Biochemist: How does an antibody grip a patch of loops and strands where aromatic rings lie among charged and polar groups? It has to cover the rings while replacing the hydrogen bonds their neighbours make with water. The target is a bacterial cyclophilin-like domain-containing protein.

Target sequence: MHSITLLLGGKTLVASLEDNSASRDFLALLPLELELSDYGASEKIADLPKKLSTLDVPSGHSAKVGDLTYYAPWGNLAIFYRDHGYAQGLIPLGRIDTGKELMKFSGKQEIRIEKSGLIESKQLKSHFNKE

Starting antibody Fv: VH: QVQLVQSGAEVKKPGASVKVSCKASGYTFTNYFINWMRQAPGQGLEWMGWIAPRRGETKYADKFQGRVTFTLDTSISTAYMELSRLRSDDTAVYYCARPWGRDGSLAYWGQGTLVTVSS VL: DVVMTQSPLSLPVTLGQPASISCRSSQSLLDNRGKIILHWYLQKPGQSPQLLIYKGSNRFSGVPDRFSGSGSGTDFTLKISRVEAEDVGVYYCMQTLRSPNTFGQGTKLEIK

Folding the sequences together gives this model.
């Protein structure tokens, strides 16, 4: 089981990755620094430096708010802040567990994505205790 | 006006290859898949696969895996389908098509390209 | 592969009368949110296919409201409330939920 941390303008979001070939490839790319921008009115996107494997993934996906996905036809990460209908080639990687509301920002924004520690619950608990 | 214009009819011998072109206009070429289908004379439609023009990602139907290759020339907004080791049962009209959204529904079709394979 | 089975394969209809075309899938065509991922096309004689209905029940732009689509997870229906001469051709259902995308074998609609 893998938790990841998204650092957005000094704020922290926590997400959980599914266990599929695309999510494993994505995890292997971390840490990443990406520039997010809007695509339409439902998702933030950024190109990934390498294609992810689609060997054991569904043909497509209907996204929900908080979904972390890979859009295979363009090779980009897509993070949804509104529900979106079925898209062929949209591959679920995981979901944002905390902070998904922070994805509703205007303009382009840098994001850093990194693995959470091996002891996710302790790291997350420690992070919140610093409030 | 989305338009897909395909290359002209081809006559080929068994064992040869054919390359069909599909030139797109009226939209941003890299934003949409190009799907390829074929239709044997008097028969139904058969999906062959798609190519995503932005990064060249492809998906091929298993039946054609190893014999079909989709390629692009994005500078002229053109997709290509090459089918190798042709057999007489590859005689068909070949279509390119573009979805209107991302659900795979194919709103815009080329005019079709007849490929005849005969000895 | 998802097998798409259409019935009838040949559909003679009297002008002005309703028509109904069935499509059945070997697997559910509901996505992860319960939405139907099945589309309908018409291929008029000598023409390329044209999109009629997408995602089960949505009419594509310019398609007359006499066309409607409905269905469940594996059983789908295209209805024409009053057949017109311009409706002649071969109708196909297509699923895009599972790779490979697959078509039904077609239903040829003819005016009696």
């Amino acid at each position: 089981m893998h938790s990841i941390t998204l650092l957005l303008g000094g704020k922290t979001l926590v997400a959980s990755l599914e266990d599929n070939s695309a999510s494993r490839d994505f995890l292997a790319l971390l840490p990443l620094e990406l520039e997010l921008s809007d695509y339409g009115a439902s998702e933030k996107i950024a190109d990934l430096p390498k294609k992810l494997s689609t060997l054991d993934v569904p043909s497509g996906h209907s996204a929900k708010v908080g979904d972390l996905t890979y859009y295979a036809p363009w090779g980009n990460l897509a993070i949804f802040y509104r529900d979106h209908g079925y898209a062929q080639g949209l591959i679920p990687l995981g979901r944002i567990d905390t902070g998904k509301e922070l994805m509703k920002f205007s303009g382009k924004q840098e994001i850093r994505i990194e693995k959470s520690g091996l002891i996710e619950s302790k790291q997350l608990k420690s992070h919140f205790n610093k409030e | 006006q989305v338009q897909l214009v395909q290359s002209g009819a081809e006559v080929k011998k068994p064992g040869a290859s054919v390359k069909v072109s599909c030139k797109a206009s009226g939209y941003t070429f890299t934003n949409y898949f190009i799907n390829w289908m074929r239709q044997a004379p008097g028969q139904g439609l058969e999906w062959m696969g798609w190519i995503a023009p932005r990064r060249g990602e492809t998906k091929y139907a298993d039946k054609f895996q190893g014999r079909v290759t989709f390629t692009l020339d994005t500078s002229i907004s053109t997709a290509y389908m090459e089918l190798s080791r042709l057999r007489s049962d590859d005689t068909a009209v070949y279509y390119c098509a573009r979805p209107w959204g991302r659900d795979g529904s194919l709103a815009y079709w080329g005019q079709g390209t007849l490929v005849t394979v005969s000895s | 592969d998802v097998v798409m089975t259409q019935s009838p394969l040949s559909l003679p209809v009297t002008l002005g009368q309703p028509a109904s075309i069935s499509c059945r899938s070997s697997q559910s065509l509901l996505d992860n949110r319960g939405k139907i991922i099945l589309h309908w096309y018409l291929q008029k004689p000598g023409q390329s296919p044209q999109l009629l209905i997408y995602k089960g029940s949505n009419r594509f732009s310019g398609v007359p409201d006499r066309f409607s689509g409905s269905g469940s997870g594996t059983d789908f229906t295209l209805k024409i409330s009053r057949v017109e001469a311009e409706d002649v051709g071969v109708y196909y259902c297509m699923q895009t939920l599972r790779s490979p995308n697959t078509f039904g074998q077609g239903t040829k609609l003819e005016i009696k």

Structural biologist: The structures are predictions, and every change in binding is computed from them rather than measured. H: and L: mark the antibody's heavy and light chains, and unprefixed residues are the target's. Numbering is sequential along each chain.

Biochemist: With the starting design as the reference, does L:N101F improve affinity?

Structural biologist: No, predicted affinity drops sharply. L:Asn101, in CDR-L3, hydrogen-bonds to Gln88. The variant has no reliable pose, but a phenyl ring cannot make that bond and may crowd the site.

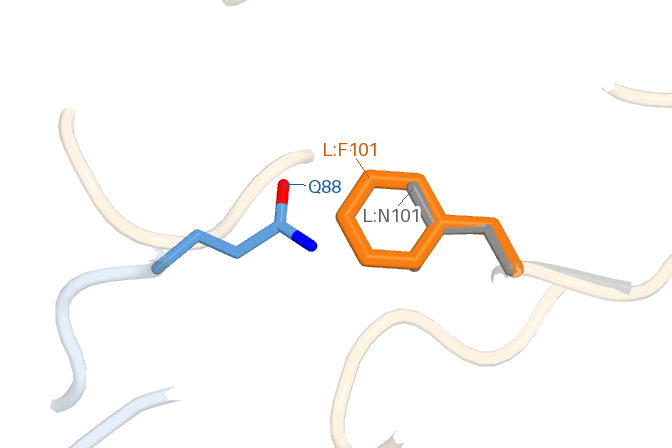
L:N101F laid onto the reference pose near Gln88, with the old side chain gray, the new one orange and target residues blue. Here and below, any dashes link polar atoms that lie close in one sampled model; the text counts only contacts that most of the models share.

Biochemist: Could H:R55S weaken the interaction?

Structural biologist: Unlikely; predicted binding stays similar. H:Arg55, in CDR-H2, lies against Trp74 and Gly75 and hydrogen-bonds to the Leu48 and Gly75 backbones. Serine instead makes a backbone-to-backbone bond with Pro73, which may compensate. The reference stands.

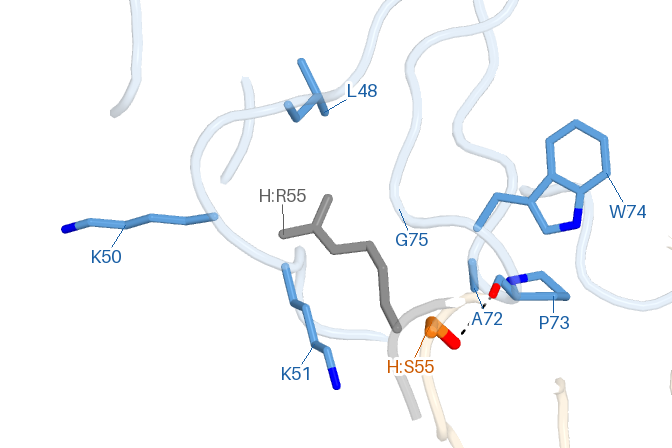
H:R55S with Leu48, Pro73, Trp74 and Gly75.

Biochemist: Does H:R54D do anything to binding?

Structural biologist: Yes, it greatly weakens modelled binding. H:Arg54, also in CDR-H2, rests on Trp74. No dependable pose emerges, but I infer that short, negative aspartate covers the indole poorly and may repel nearby Asp47.

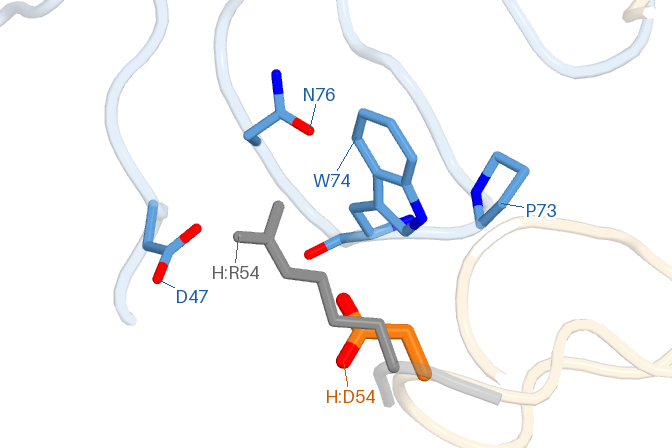
H:R54D with Asp47, Pro73, Trp74 and Asn76.

Biochemist: Tell me whether H:F33W + L:D31N binds better or worse than the reference.

Structural biologist: Far worse, by prediction. H:Phe33, in CDR-H1, contacts Pro73 and Gln88, while L:Asp31, in CDR-L1, hydrogen-bonds to Ser62 and touches Tyr86. One substitution adds bulk and the other removes a charge. The pose is uncertain, and either could be responsible.

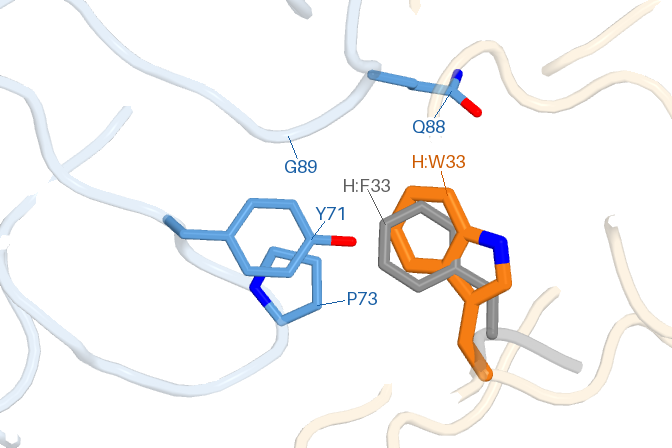
H:F33W with Tyr71, Pro73 and Gln88.

Biochemist: Does H:R54D + H:R102S raise affinity?

Structural biologist: No, computed affinity falls steeply. H:Arg102, in CDR-H3, forms a salt bridge with Glu43, packs against Tyr71 and Ala87, and hydrogen-bonds to His84. Serine lacks that reach and charge. But the variant cannot be placed reliably, and H:R54D is already very costly alone, so serine's share is unknown.

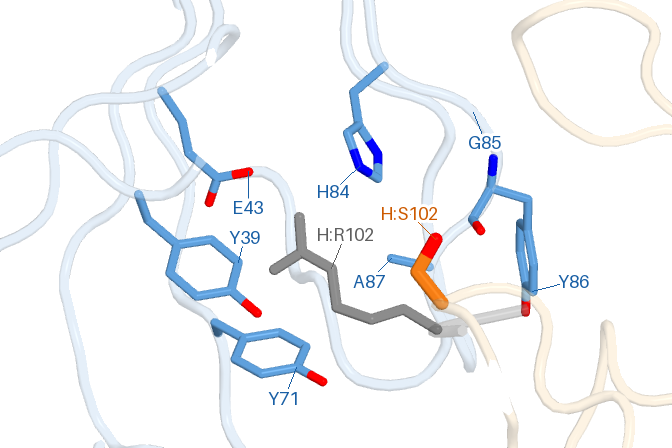
H:R102S laid onto the reference pose, with Glu43, Tyr71, His84 and Ala87.

Biochemist: Could H:E57G + H:R102P loosen binding?

Structural biologist: Yes, a large loss is expected. Glycine removes the CDR-H2 salt bridge from H:Glu57 to Lys51. Proline removes arginine's charge and might disturb its backbone bond with Gln88. Without a trustworthy pose, these remain inferences.

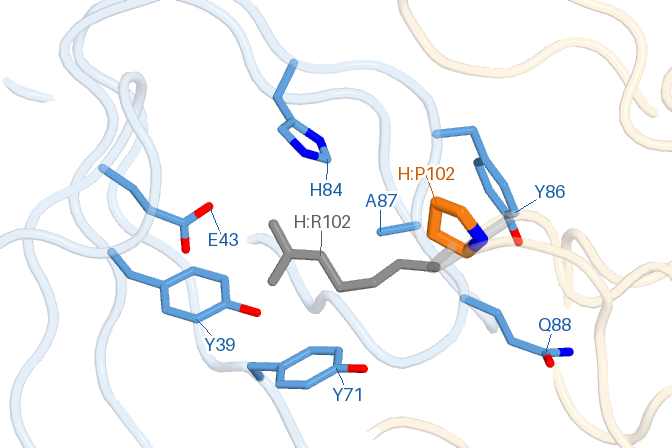
H:R102P with Glu43, Tyr71, His84 and Gln88.

Biochemist: Does H:R54N have any effect?

Structural biologist: Yes, predicted binding is far weaker, with no settled pose. Asparagine is neutral, so repulsion alone cannot explain this position. Losing arginine's long, positive side chain over Trp74 probably matters.

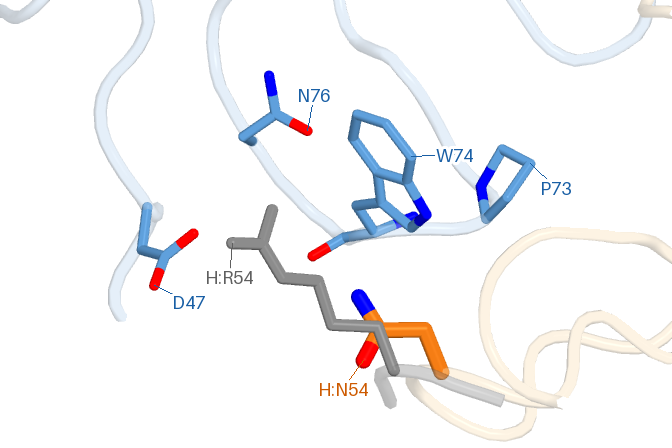
H:R54N with Asp47, Trp74 and Asn76.

Biochemist: Is H:R54G better or worse than the reference?

Structural biologist: Worse in the model, though less severely than aspartate or asparagine. The pose is again unresolved. Glycine leaves no side chain to cover Trp74, but perhaps avoids burying an unpaired polar group.

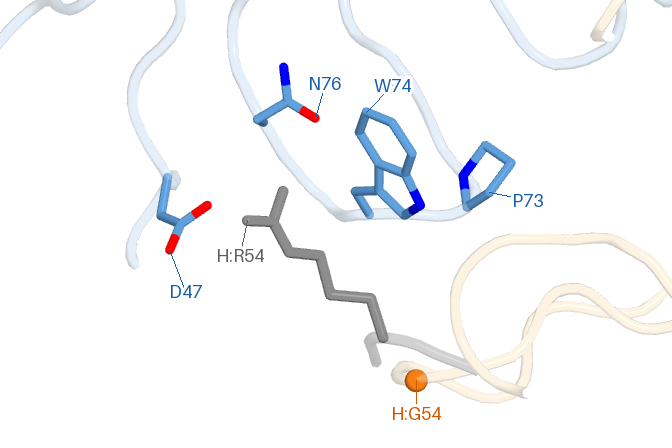
H:R54G with Asp47, Trp74 and Asn76.

Biochemist: Does H:F33L improve affinity?

Structural biologist: Yes, predicted affinity improves greatly. Leucine keeps the Pro73 contact and gives up Gln88. H:Trp50 and H:Glu57 now also meet Pro73, and H:Arg102 reaches Tyr39. A smaller hydrophobic side chain seems to let its neighbours settle closer. This becomes the reference.

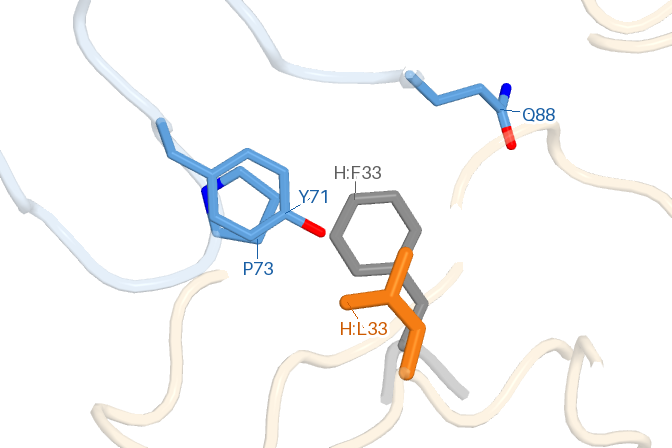
H:F33L with Tyr71, Pro73 and Gln88.

Biochemist: Could H:D103S + L:K55T weaken the interaction?

Structural biologist: Unlikely; it is expected to stay similar. H:Asp103, in CDR-H3, leans on Tyr86, whereas serine only grazes Tyr86 and Gln88. L:Lys55, in CDR-L2, just brushes Gly85, and threonine makes no lasting contact. L:Thr96 also loses its packing against Gln88. The two charges look dispensable together, and the reference stays.

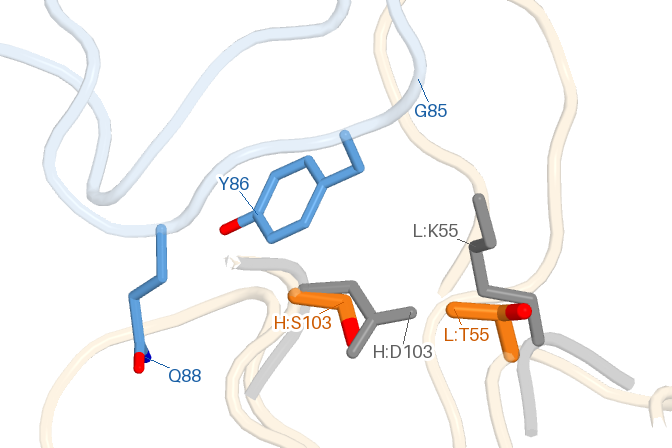
H:D103S + L:K55T with Gly85, Tyr86 and Gln88.

Biochemist: Does L:S99T change binding at all?

Structural biologist: Not really, the prediction is neutral. This CDR-L3 position keeps its backbone bond to Ser59, and threonine adds a side-chain bond there, while H:Arg102 loses Tyr39. Trading water for another hydrogen-bond partner often gains little. The substitution is not kept.

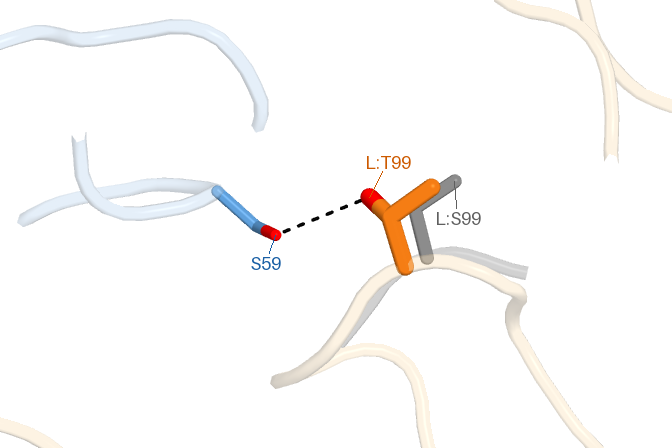
L:S99T with Ser59.

Biochemist: Tell me whether H:T30F leaves binding better or worse.

Structural biologist: Neither; modelled binding is about equal. Both residues only skim Trp74 from CDR-H1, so the ring apparently finds little to cover. Threonine stays.

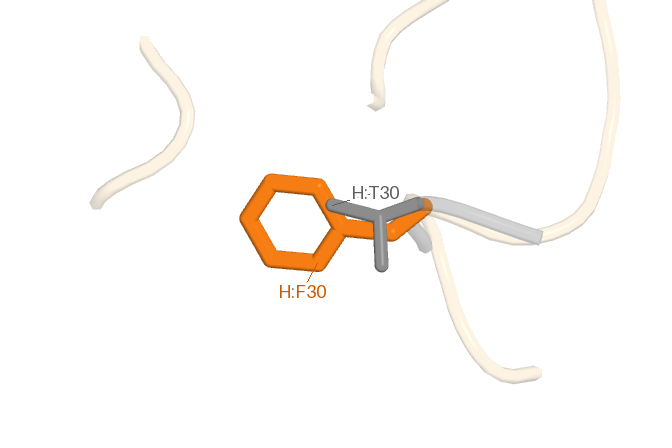
H:T30F, with no target residue close enough to draw.

Biochemist: Does L:T96F increase affinity?

Structural biologist: No, computed affinity drops heavily. L:Thr96, in CDR-L3, bonds through its backbone to Tyr86 and Gln88. Phenylalanine still touches Gln88 but loses that bond, and Tyr86 loses its bond to L:Leu97 and its packing with L:Asp31. Despite new contacts elsewhere, the bulk probably displaces the loop.

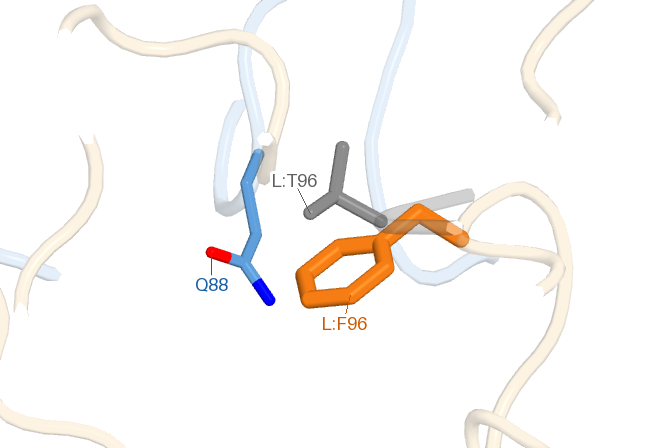
L:T96F with Gln88.

Biochemist: Could H:E57G + L:R98S weaken binding?

Structural biologist: Unlikely; the pair is predicted to strengthen it. Glycine surrenders the Lys51 salt bridge and most contact with Pro73, while H:Arg55 gains packing and a salt bridge with Asp47. In CDR-L3, both L:Arg98 and serine hardly reach Ser59. Glycine may let CDR-H2 adjust, but neither substitution is tested alone. Both enter the reference.

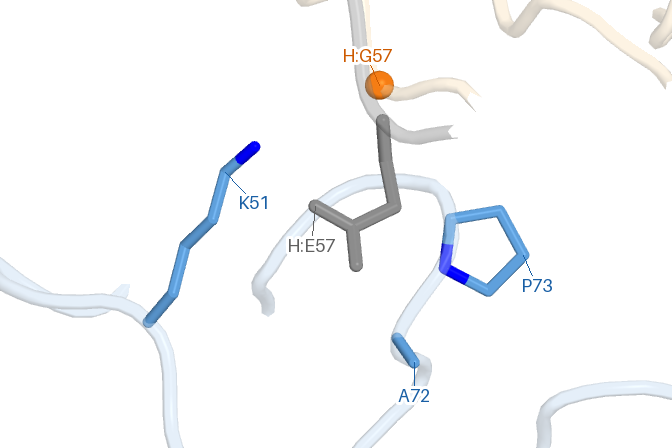
H:E57G with Lys51, Ala72 and Pro73.

Biochemist: Does L:T96Q + L:S99Y do anything?

Structural biologist: Yes, it weakens predicted binding. Glutamine trades threonine's Gln88 contacts for backbone bonds to Ser59 and Tyr86. Tyrosine lies against Pro58 and Ser59 without serine's backbone bond. Farther away, H:Lys59 gains bonds to Thr54 and H:Arg54 loses a salt bridge with Asp47, suggesting that the whole antibody shifts. The reference stands.

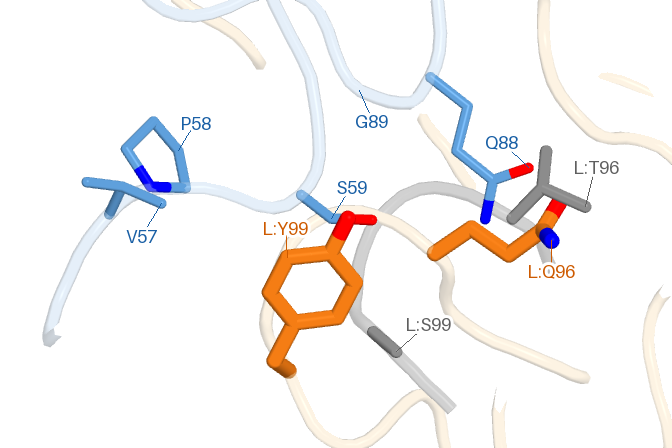
L:T96Q + L:S99Y with Pro58, Ser59 and Gln88.

Biochemist: Is L:S99Y alone better or worse than the reference?

Structural biologist: Better, the model predicts. Tyrosine keeps the backbone bond to Ser59 and adds packing against Ser59 and Gln88, plausibly covering surface that serine cannot reach. That points to L:T96Q as the liability in the previous pair. L:S99Y is carried forward.

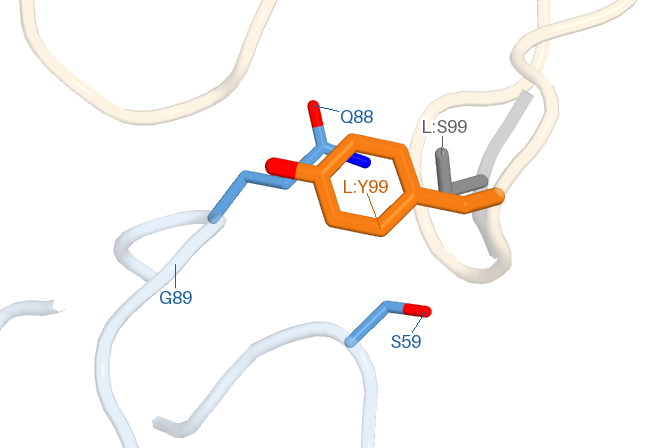
L:S99Y with Ser59, Gln88 and Gly89.

Biochemist: Which variant ranks highest overall?

Structural biologist: H:F33L + H:E57G + L:R98S + L:S99Y, which has a confidently modelled interface and far better predicted binding than the start.

Its sequence: VH: QVQLVQSGAEVKKPGASVKVSCKASGYTFTNYLINWMRQAPGQGLEWMGWIAPRRGGTKYADKFQGRVTFTLDTSISTAYMELSRLRSDDTAVYYCARPWGRDGSLAYWGQGTLVTVSS VL: DVVMTQSPLSLPVTLGQPASISCRSSQSLLDNRGKIILHWYLQKPGQSPQLLIYKGSNRFSGVPDRFSGSGSGTDFTLKISRVEAEDVGVYYCMQTLSYPNTFGQGTKLEIK

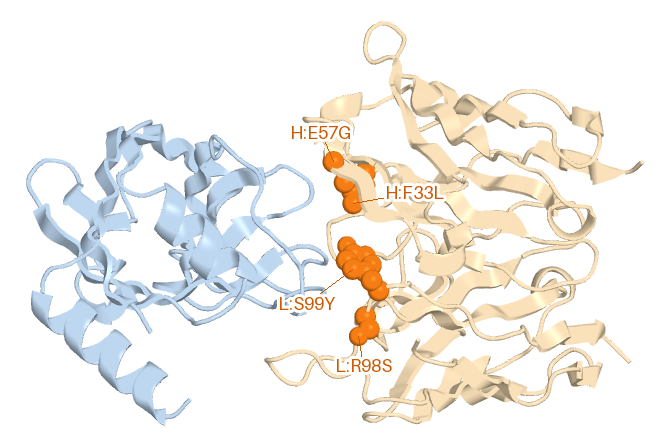
The whole final complex, with the target pale blue, the antibody pale orange and side chains that differ from the start as orange spheres.

Biochemist: So what does this target want from a binder?

Structural biologist: The predictions favor long, positive side chains where acids adjoin aromatic rings. H:Arg54, spanning Asp47 and Trp74, is the clearest case. H:Arg102 looks similar at Glu43 and Tyr71, though it is never changed alone. Pro73 suits hydrophobic cover from H:Trp50 and H:Ala52, with the modestly sized H:Leu33 nearby.

On the light chain, L:Asp31 and L:Asn32 hydrogen-bond to Ser62, and L:Arg33 pairs with Asp83. Tyr86 and Gln88 take backbone bonds from compact L:Thr96, supported by L:Leu97 and the amide of L:Asn101, while aromatic L:Tyr99 covers Ser59 and Gln88. The predictions argue against shortening H:Arg54, enlarging L:Thr96 or replacing L:Asn101 with a nonpolar ring.